# Side-chain changes in a minibinder against LptC

The target was the LPS export ABC transporter periplasmic protein LptC from a Cloacimonadota bacterium.

Target sequence: MKKVFLLILLLFSIIYCQRDQESKKKDEITLAPREGAEQFVLVDTKGNKKNWVLKAERANNYDDSIKIYDVIVEFYDSKGIYNSTLTSDSGVVYSVSGDMSATGHVKVTSKDSTILKTDYLDWNNKRKKIVTEDFVEITKKHSIITGKGMESDPNLEHIEIKKDFHAISRDIKED

Starting binder sequence: MNIYRRLTLTVGDLVLRNEIAVDEDGNVFMRILDEDGRELEPWRRLSSSDVERAVREAFAIFLRYFFRLYENDRQ

Predicted structure:
Amino acid sequence: MKKVFLLILLLFSIIYCQRDQESKKKDEITLAPREGAEQFVLVDTKGNKKNWVLKAERANNYDDSIKIYDVIVEFYDSKGIYNSTLTSDSGVVYSVSGDMSATGHVKVTSKDSTILKTDYLDWNNKRKKIVTEDFVEITKKHSIITGKGMESDPNLEHIEIKKDFHAISRDIKED
Amino acid sequence: MNIYRRLTLTVGDLVLRNEIAVDEDGNVFMRILDEDGRELEPWRRLSSSDVERAVREAFAIFLRYFFRLYENDRQ
């Protein structure tokens, strides 16, 4: 029966049209009374090695994508070694391209404690890069880097700032 | 057949696994297992010749299957 597919398609259209209202109105339209019951956990393994782990409070499945909320993603390298953690208020995973986006209080913390903060971040699956056109703040042990627009590897090892590059050296207290 | 990719999805008590395999000729296959490893959907060949595109095709099929089963399981 195709009724489930029809319902999913309708939900996709509604949520896509309401993207600009997501930040505050989402709590007002909650249809699921299952508090704490819907922990979405997705573990991706390539070969016998963990590739990424995604956790979200809620998930809505659509034909070509999944919308997720209260997002935590752990990334691993090709050897299965931990790389970094991303957190955000919401995100989208696009099934066909493998691209992802993260929206709202986006924070990426690498294993060497480099911290990236921005409002919106794309994962370009084909290029294996994280990308944004928004303001970014990158905190390293001895520096803070800011700019507008960024492209980087997911480890935050090779970061390119597109515009308005500014760097401040810091003497971080050791305690 | 060697397992190329495995995706495990957990929502509440429902756990399913999508296994994706690639043969010597580069053909990509998928199957769906329950938590106990029981085959819910047998191996089937995916149409894409590009392995990564076929993996994403399998991912989309698996997620649709999971949420359909999840909706039914909650009745």

All structures and binding outcomes here are computed predictions, with no affinity measurements behind them.

## 1. L7S

Leu7, on the binder's first strand, rested against the target's Leu42, Asp44 and Trp52. Serine made the design a far poorer predicted binder than the starting sequence, which remained the incumbent. The variant could not be placed reliably on the target, probably because the small, polar side chain left a hydrophobic patch uncovered.

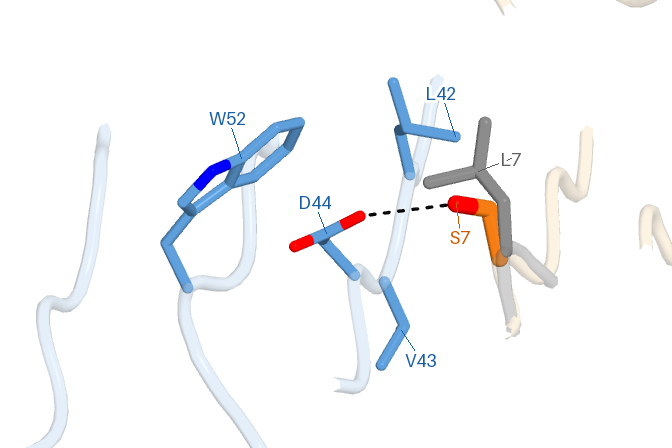
L7S near target Leu42, Asp44 and Trp52, with the old side chain gray, the new one orange and target residues blue. The close-ups each come from a single predicted structure, whose polar contacts are dashed; the text follows the consensus of the predictions, so the two can differ.

## 2. L7E and F67L

Binder Leu7 was replaced together with the helix residue Phe67, which touched target Phe40 and Asn61. The pair gave a much poorer predicted binder, with no dependable binding geometry. Glutamate may have been repelled by target Asp44, but the two changes were not separated.

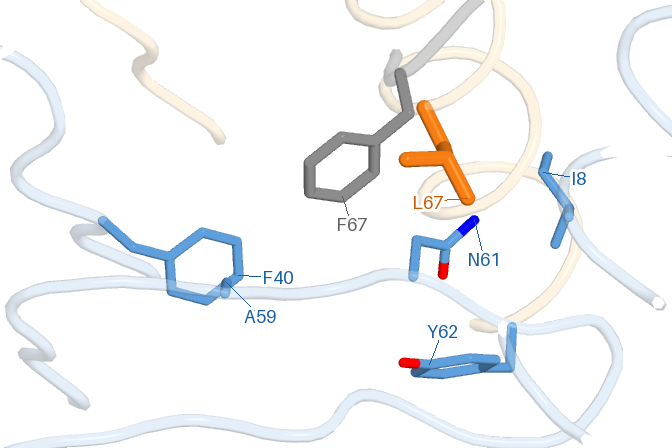
F67L near target Phe40 and Asn61.

## 3. L9E

Leu9, further along the binder's first strand, lay against target Phe40 and Leu42. With glutamate there, predicted binding fell far below the incumbent's. No convincing complex emerged, plausibly because burying a charge between two nonpolar side chains is costly.

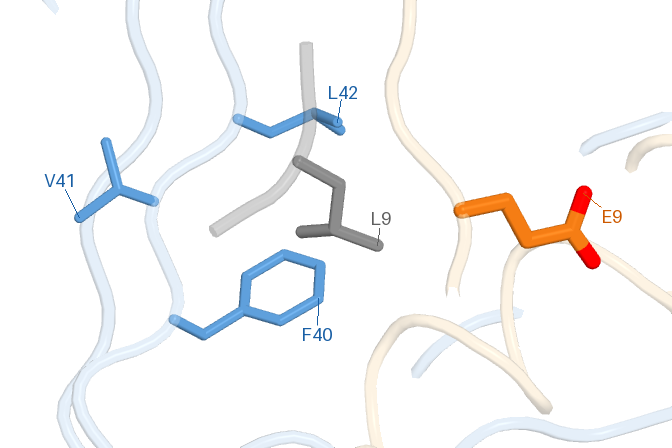
L9E near target Phe40 and Leu42.

## 4. L9Y

Tyrosine next replaced the same binder leucine beside target Phe40 and Leu42. This too was a far poorer predicted binder, and its placement was uncertain. The rigid ring and its hydroxyl may not have fitted the space that leucine occupied.

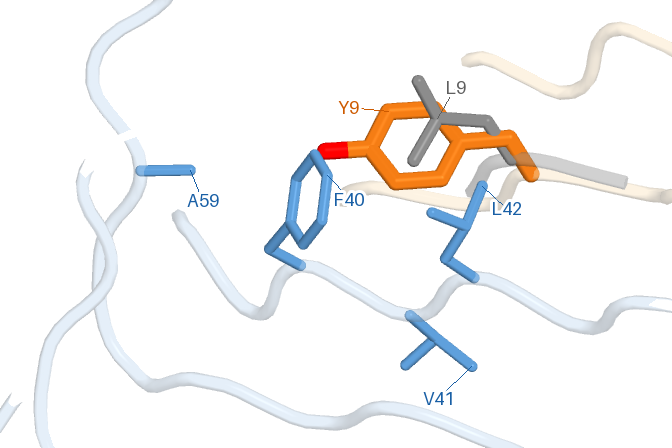
L9Y near target Phe40 and Leu42.

## 5. T8I

Binder Thr8 formed a backbone hydrogen bond with target Val43. The isoleucine variant was a comparable predicted binder and was not kept. The hydrogen bond survived, although the binder shifted and its Arg5 stopped packing against target Asp44. A main-chain contact presumably tolerated the exchange of one β-branched residue for another.

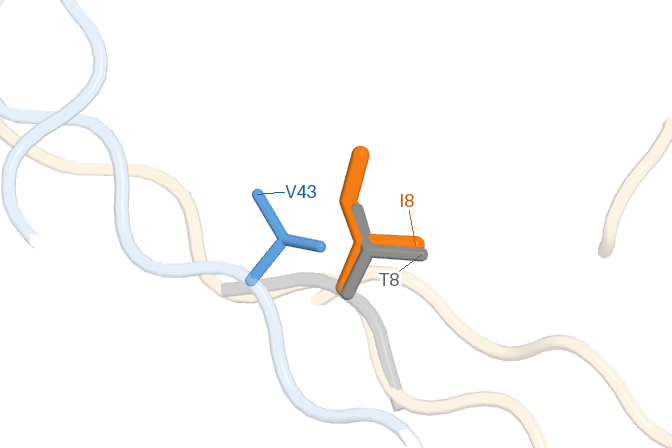
T8I beside target Val43.

## 6. R5V and R74F

On the binder's first strand, Arg5 touched target Asp44 and Lys46 and formed a salt bridge with the aspartate; the helix residue Arg74 had no consistent target contact. Changing both produced a far poorer predicted binder that lacked a reliable position. Loss of the salt bridge is a plausible cause, though R74F may have contributed.

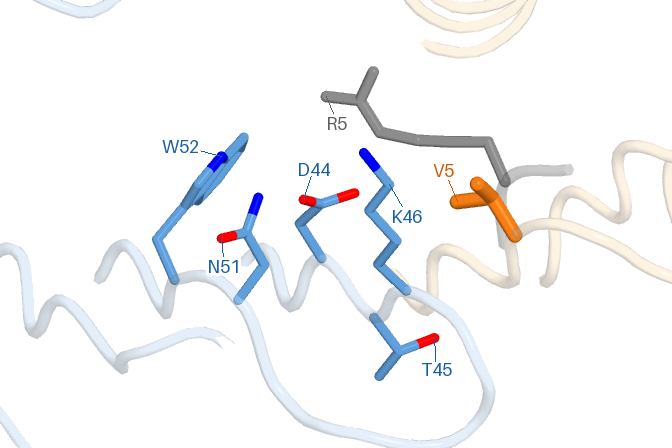
R5V near target Asp44 and Lys46.

## 7. L9Y and F67Y

Tyrosines replaced binder Leu9, which touched target Phe40 and Leu42, and binder Phe67, which touched target Phe40 and Asn61. The incumbent was by far the better predicted binder. The variant's geometry was unresolved, as with L9Y alone, so little could be learned about F67Y.

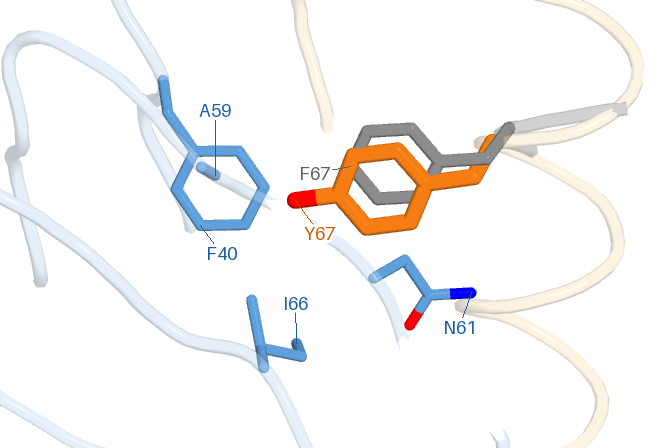
F67Y near target Phe40 and Asn61.

## 8. R5L and R6S

Binder Arg5, the salt-bridge partner of target Asp44, was changed along with Arg6, whose backbone hydrogen-bonded to target Thr45. A much poorer predicted binder resulted, with no trustworthy model of the complex. As in round 6, the missing salt bridge was a likely factor, but the second change prevented a firm attribution.

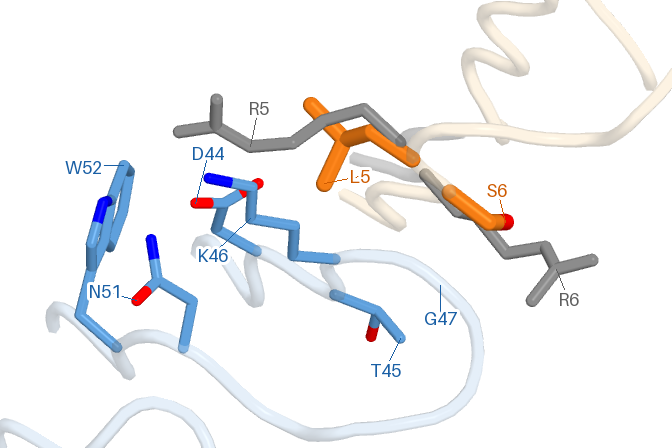
R5L and R6S near target Asp44, Thr45 and Lys46.

## 9. L9I

Binder Leu9, against target Phe40 and Leu42, was exchanged for its isomer. The variant was neither a better nor a poorer predicted binder, and the incumbent stayed. Isoleucine kept both contacts, while the binder shifted and its Phe67 reached target Gly36. Together with the glutamate and tyrosine results, this suggested a preference for medium-sized aliphatic side chains.

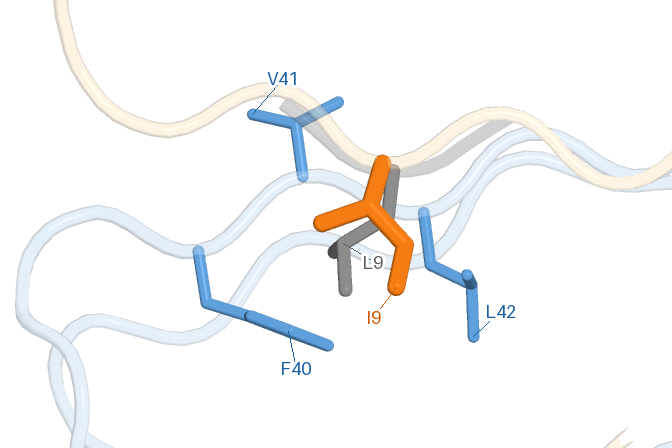
L9I near target Phe40 and Leu42.

## 10. L7K

Lysine replaced binder Leu7 next to target Leu42, Asp44 and Trp52. The design became a far poorer predicted binder and could not be positioned with confidence. Although lysine could in principle pair with Asp44, it fared like serine, suggesting that hydrophobic coverage mattered more here than charge pairing.

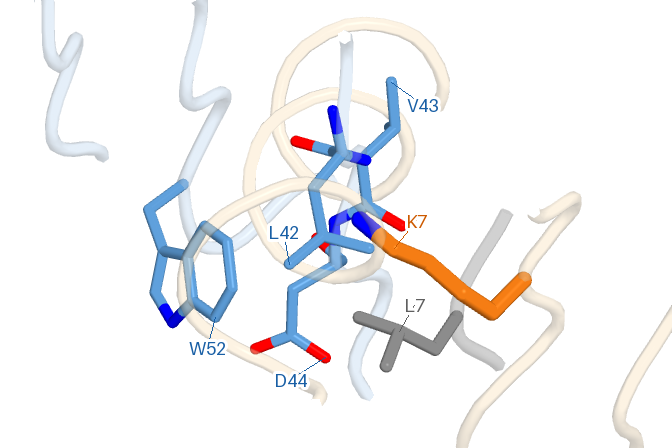
L7K near target Leu42, Asp44 and Trp52.

## 11. A60P

Ala60, in the binder's helix, only grazed Ser95 in a target loop. Proline yielded a better predicted binder, which became the incumbent. The new ring sat firmly against Ser95, and this added surface may explain the gain. Proline usually disrupts helices, so the result may be particular to this site.

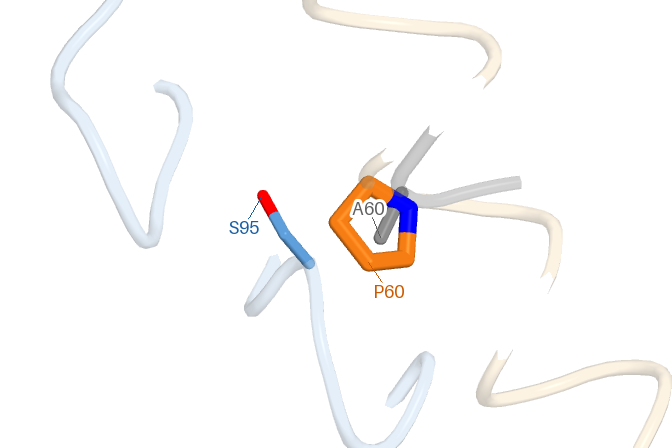
A60P beside target Ser95.

## 12. F59R

In the incumbent, the binder's neighboring Phe59 contacted target Val93 and Ser95. The arginine variant was a better predicted binder and was carried forward. Arg59 lay against target Ser95 and Gly98 and hydrogen-bonded to the Val96 backbone. Binder Arg5, Pro60 and Leu63 gained contacts with target Lys46, Val96 and Ser95, respectively, while binder Arg56 lost its packing against target Ser97. A long hydrogen-bond donor probably suited the loop's exposed carbonyls better than a phenyl ring did.

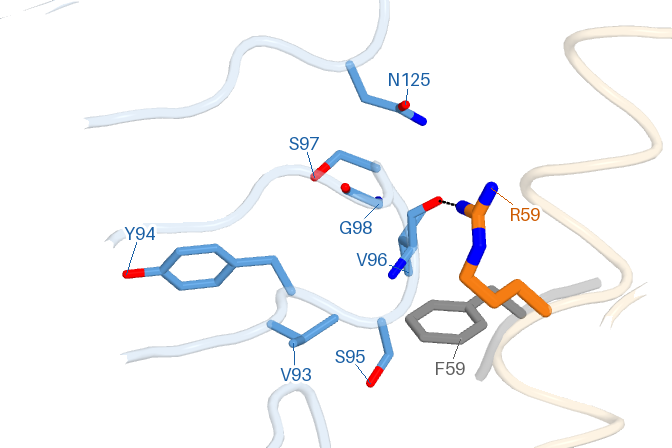
F59R near target Val93, Ser95, Val96 and Gly98.

## 13. R64K

Arg64, on the binder's helix, had no persistent target contact. Lysine left predicted binding essentially unchanged, and the incumbent was retained. The new side chain only brushed target Asp63, consistent with a peripheral site where either positive residue would serve.

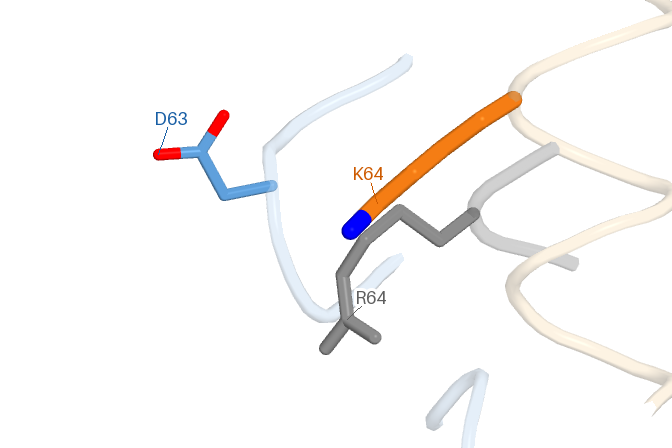
R64K near target Asp63.

## 14. S47T and F67L

Binder Ser47, in a loop, made no regular target contact, whereas binder Phe67 now touched target Asn61 and Ile66. Together, the changes made a far poorer predicted binder with no well-defined placement. Losing the aromatic surface seemed the likelier cause, but F67L was never tested alone.

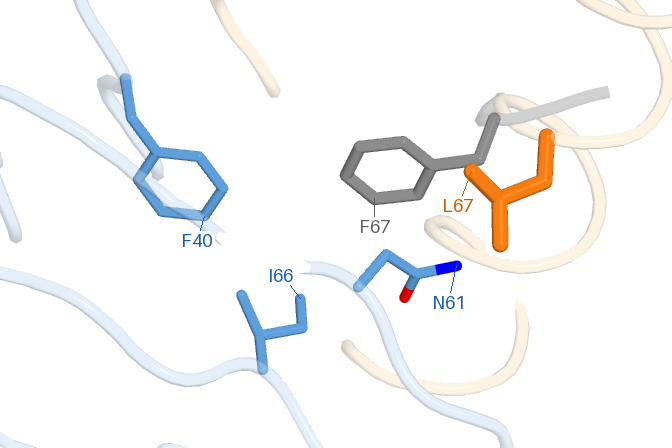
F67L near target Asn61 and Ile66.

## 15. R6N

Binder Arg6 met target Thr45 through a backbone hydrogen bond. Asparagine gave an equivalent predicted binder and was not adopted. The bond persisted, suggesting that the arginine side chain was dispensable. This pointed toward R5L in round 8, although serine at position 6 might behave differently.

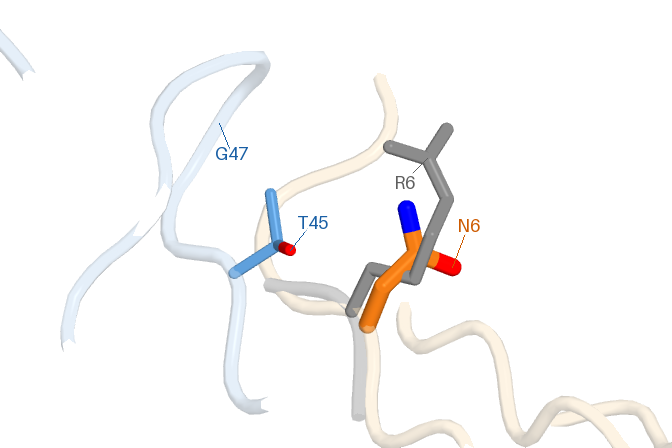
R6N near target Thr45 and Gly47.

## 16. R17I and L63Y

Arg17, on the binder's second strand, had no stable target contact, while Leu63 on its helix touched target Ile66 and Ser95. The double variant was a better predicted binder and replaced the incumbent. Tyr63 kept both contacts and also reached target Leu42, whereas Ile17 did not engage the target. Binder Arg59 gained a hydrogen bond to the target's Ser97 backbone, and binder Phe67 lost contact with target Ile66. The larger ring may have filled the interface more fully, but neither change was isolated.

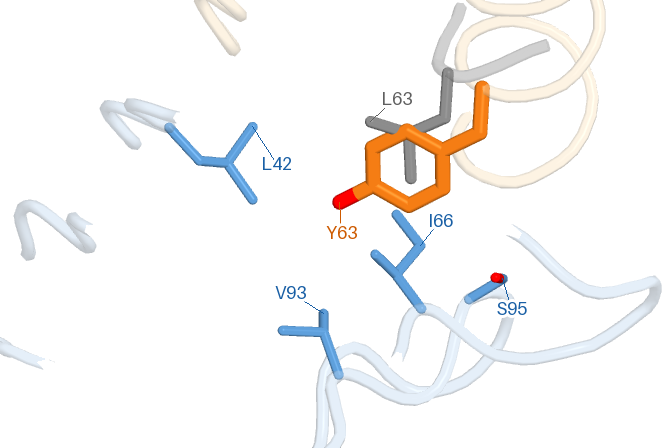
L63Y near target Leu42, Ile66 and Ser95.

## Final design and target preferences

The best design carried R17I, F59R, A60P and L63Y. It was a far better predicted binder than the starting sequence, and its interface was modelled with confidence.

Final binder sequence: MNIYRRLTLTVGDLVLINEIAVDEDGNVFMRILDEDGRELEPWRRLSSSDVERAVREARPIFYRYFFRLYENDRQ

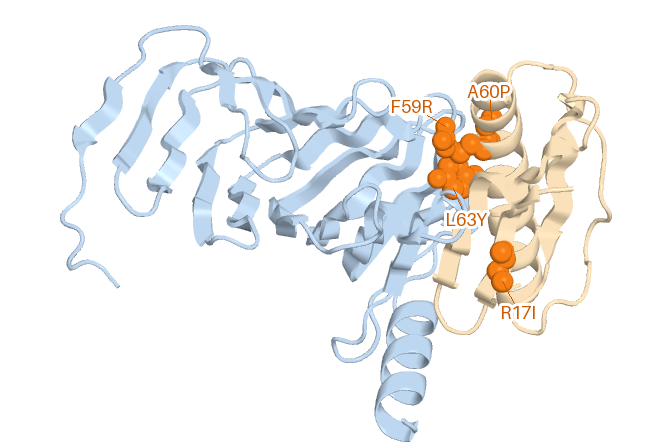
The final complex, with the target pale blue, the binder pale orange and side chains that differ from the start as orange spheres.

The predictions favored a binder strand paired with the target, with the backbones of binder residues 4, 6, 8 and 10 hydrogen-bonded to target Gly47, Thr45, Val43 and Val41. Positions 6 and 8 each tolerated a different side chain. The intervening positions, over target Phe40 and Leu42, were stricter: leucine was favored at 7, and leucine or isoleucine at 9. Serine or lysine at 7 and glutamate or tyrosine at 9 were strongly disfavored.

On the binder's helix, the predictions favored arginine at 59 to hydrogen-bond with the backbone of target Val96 and Ser97, and proline at 60 against target Ser95 and Val96. Tyrosine at 63, spanning target Leu42, Ile66 and Ser95, was favored only as part of a pair. They also argued for keeping binder Arg5, salt-bridged to target Asp44, and binder Phe67, against target Asn61, although these two were only ever replaced alongside another change.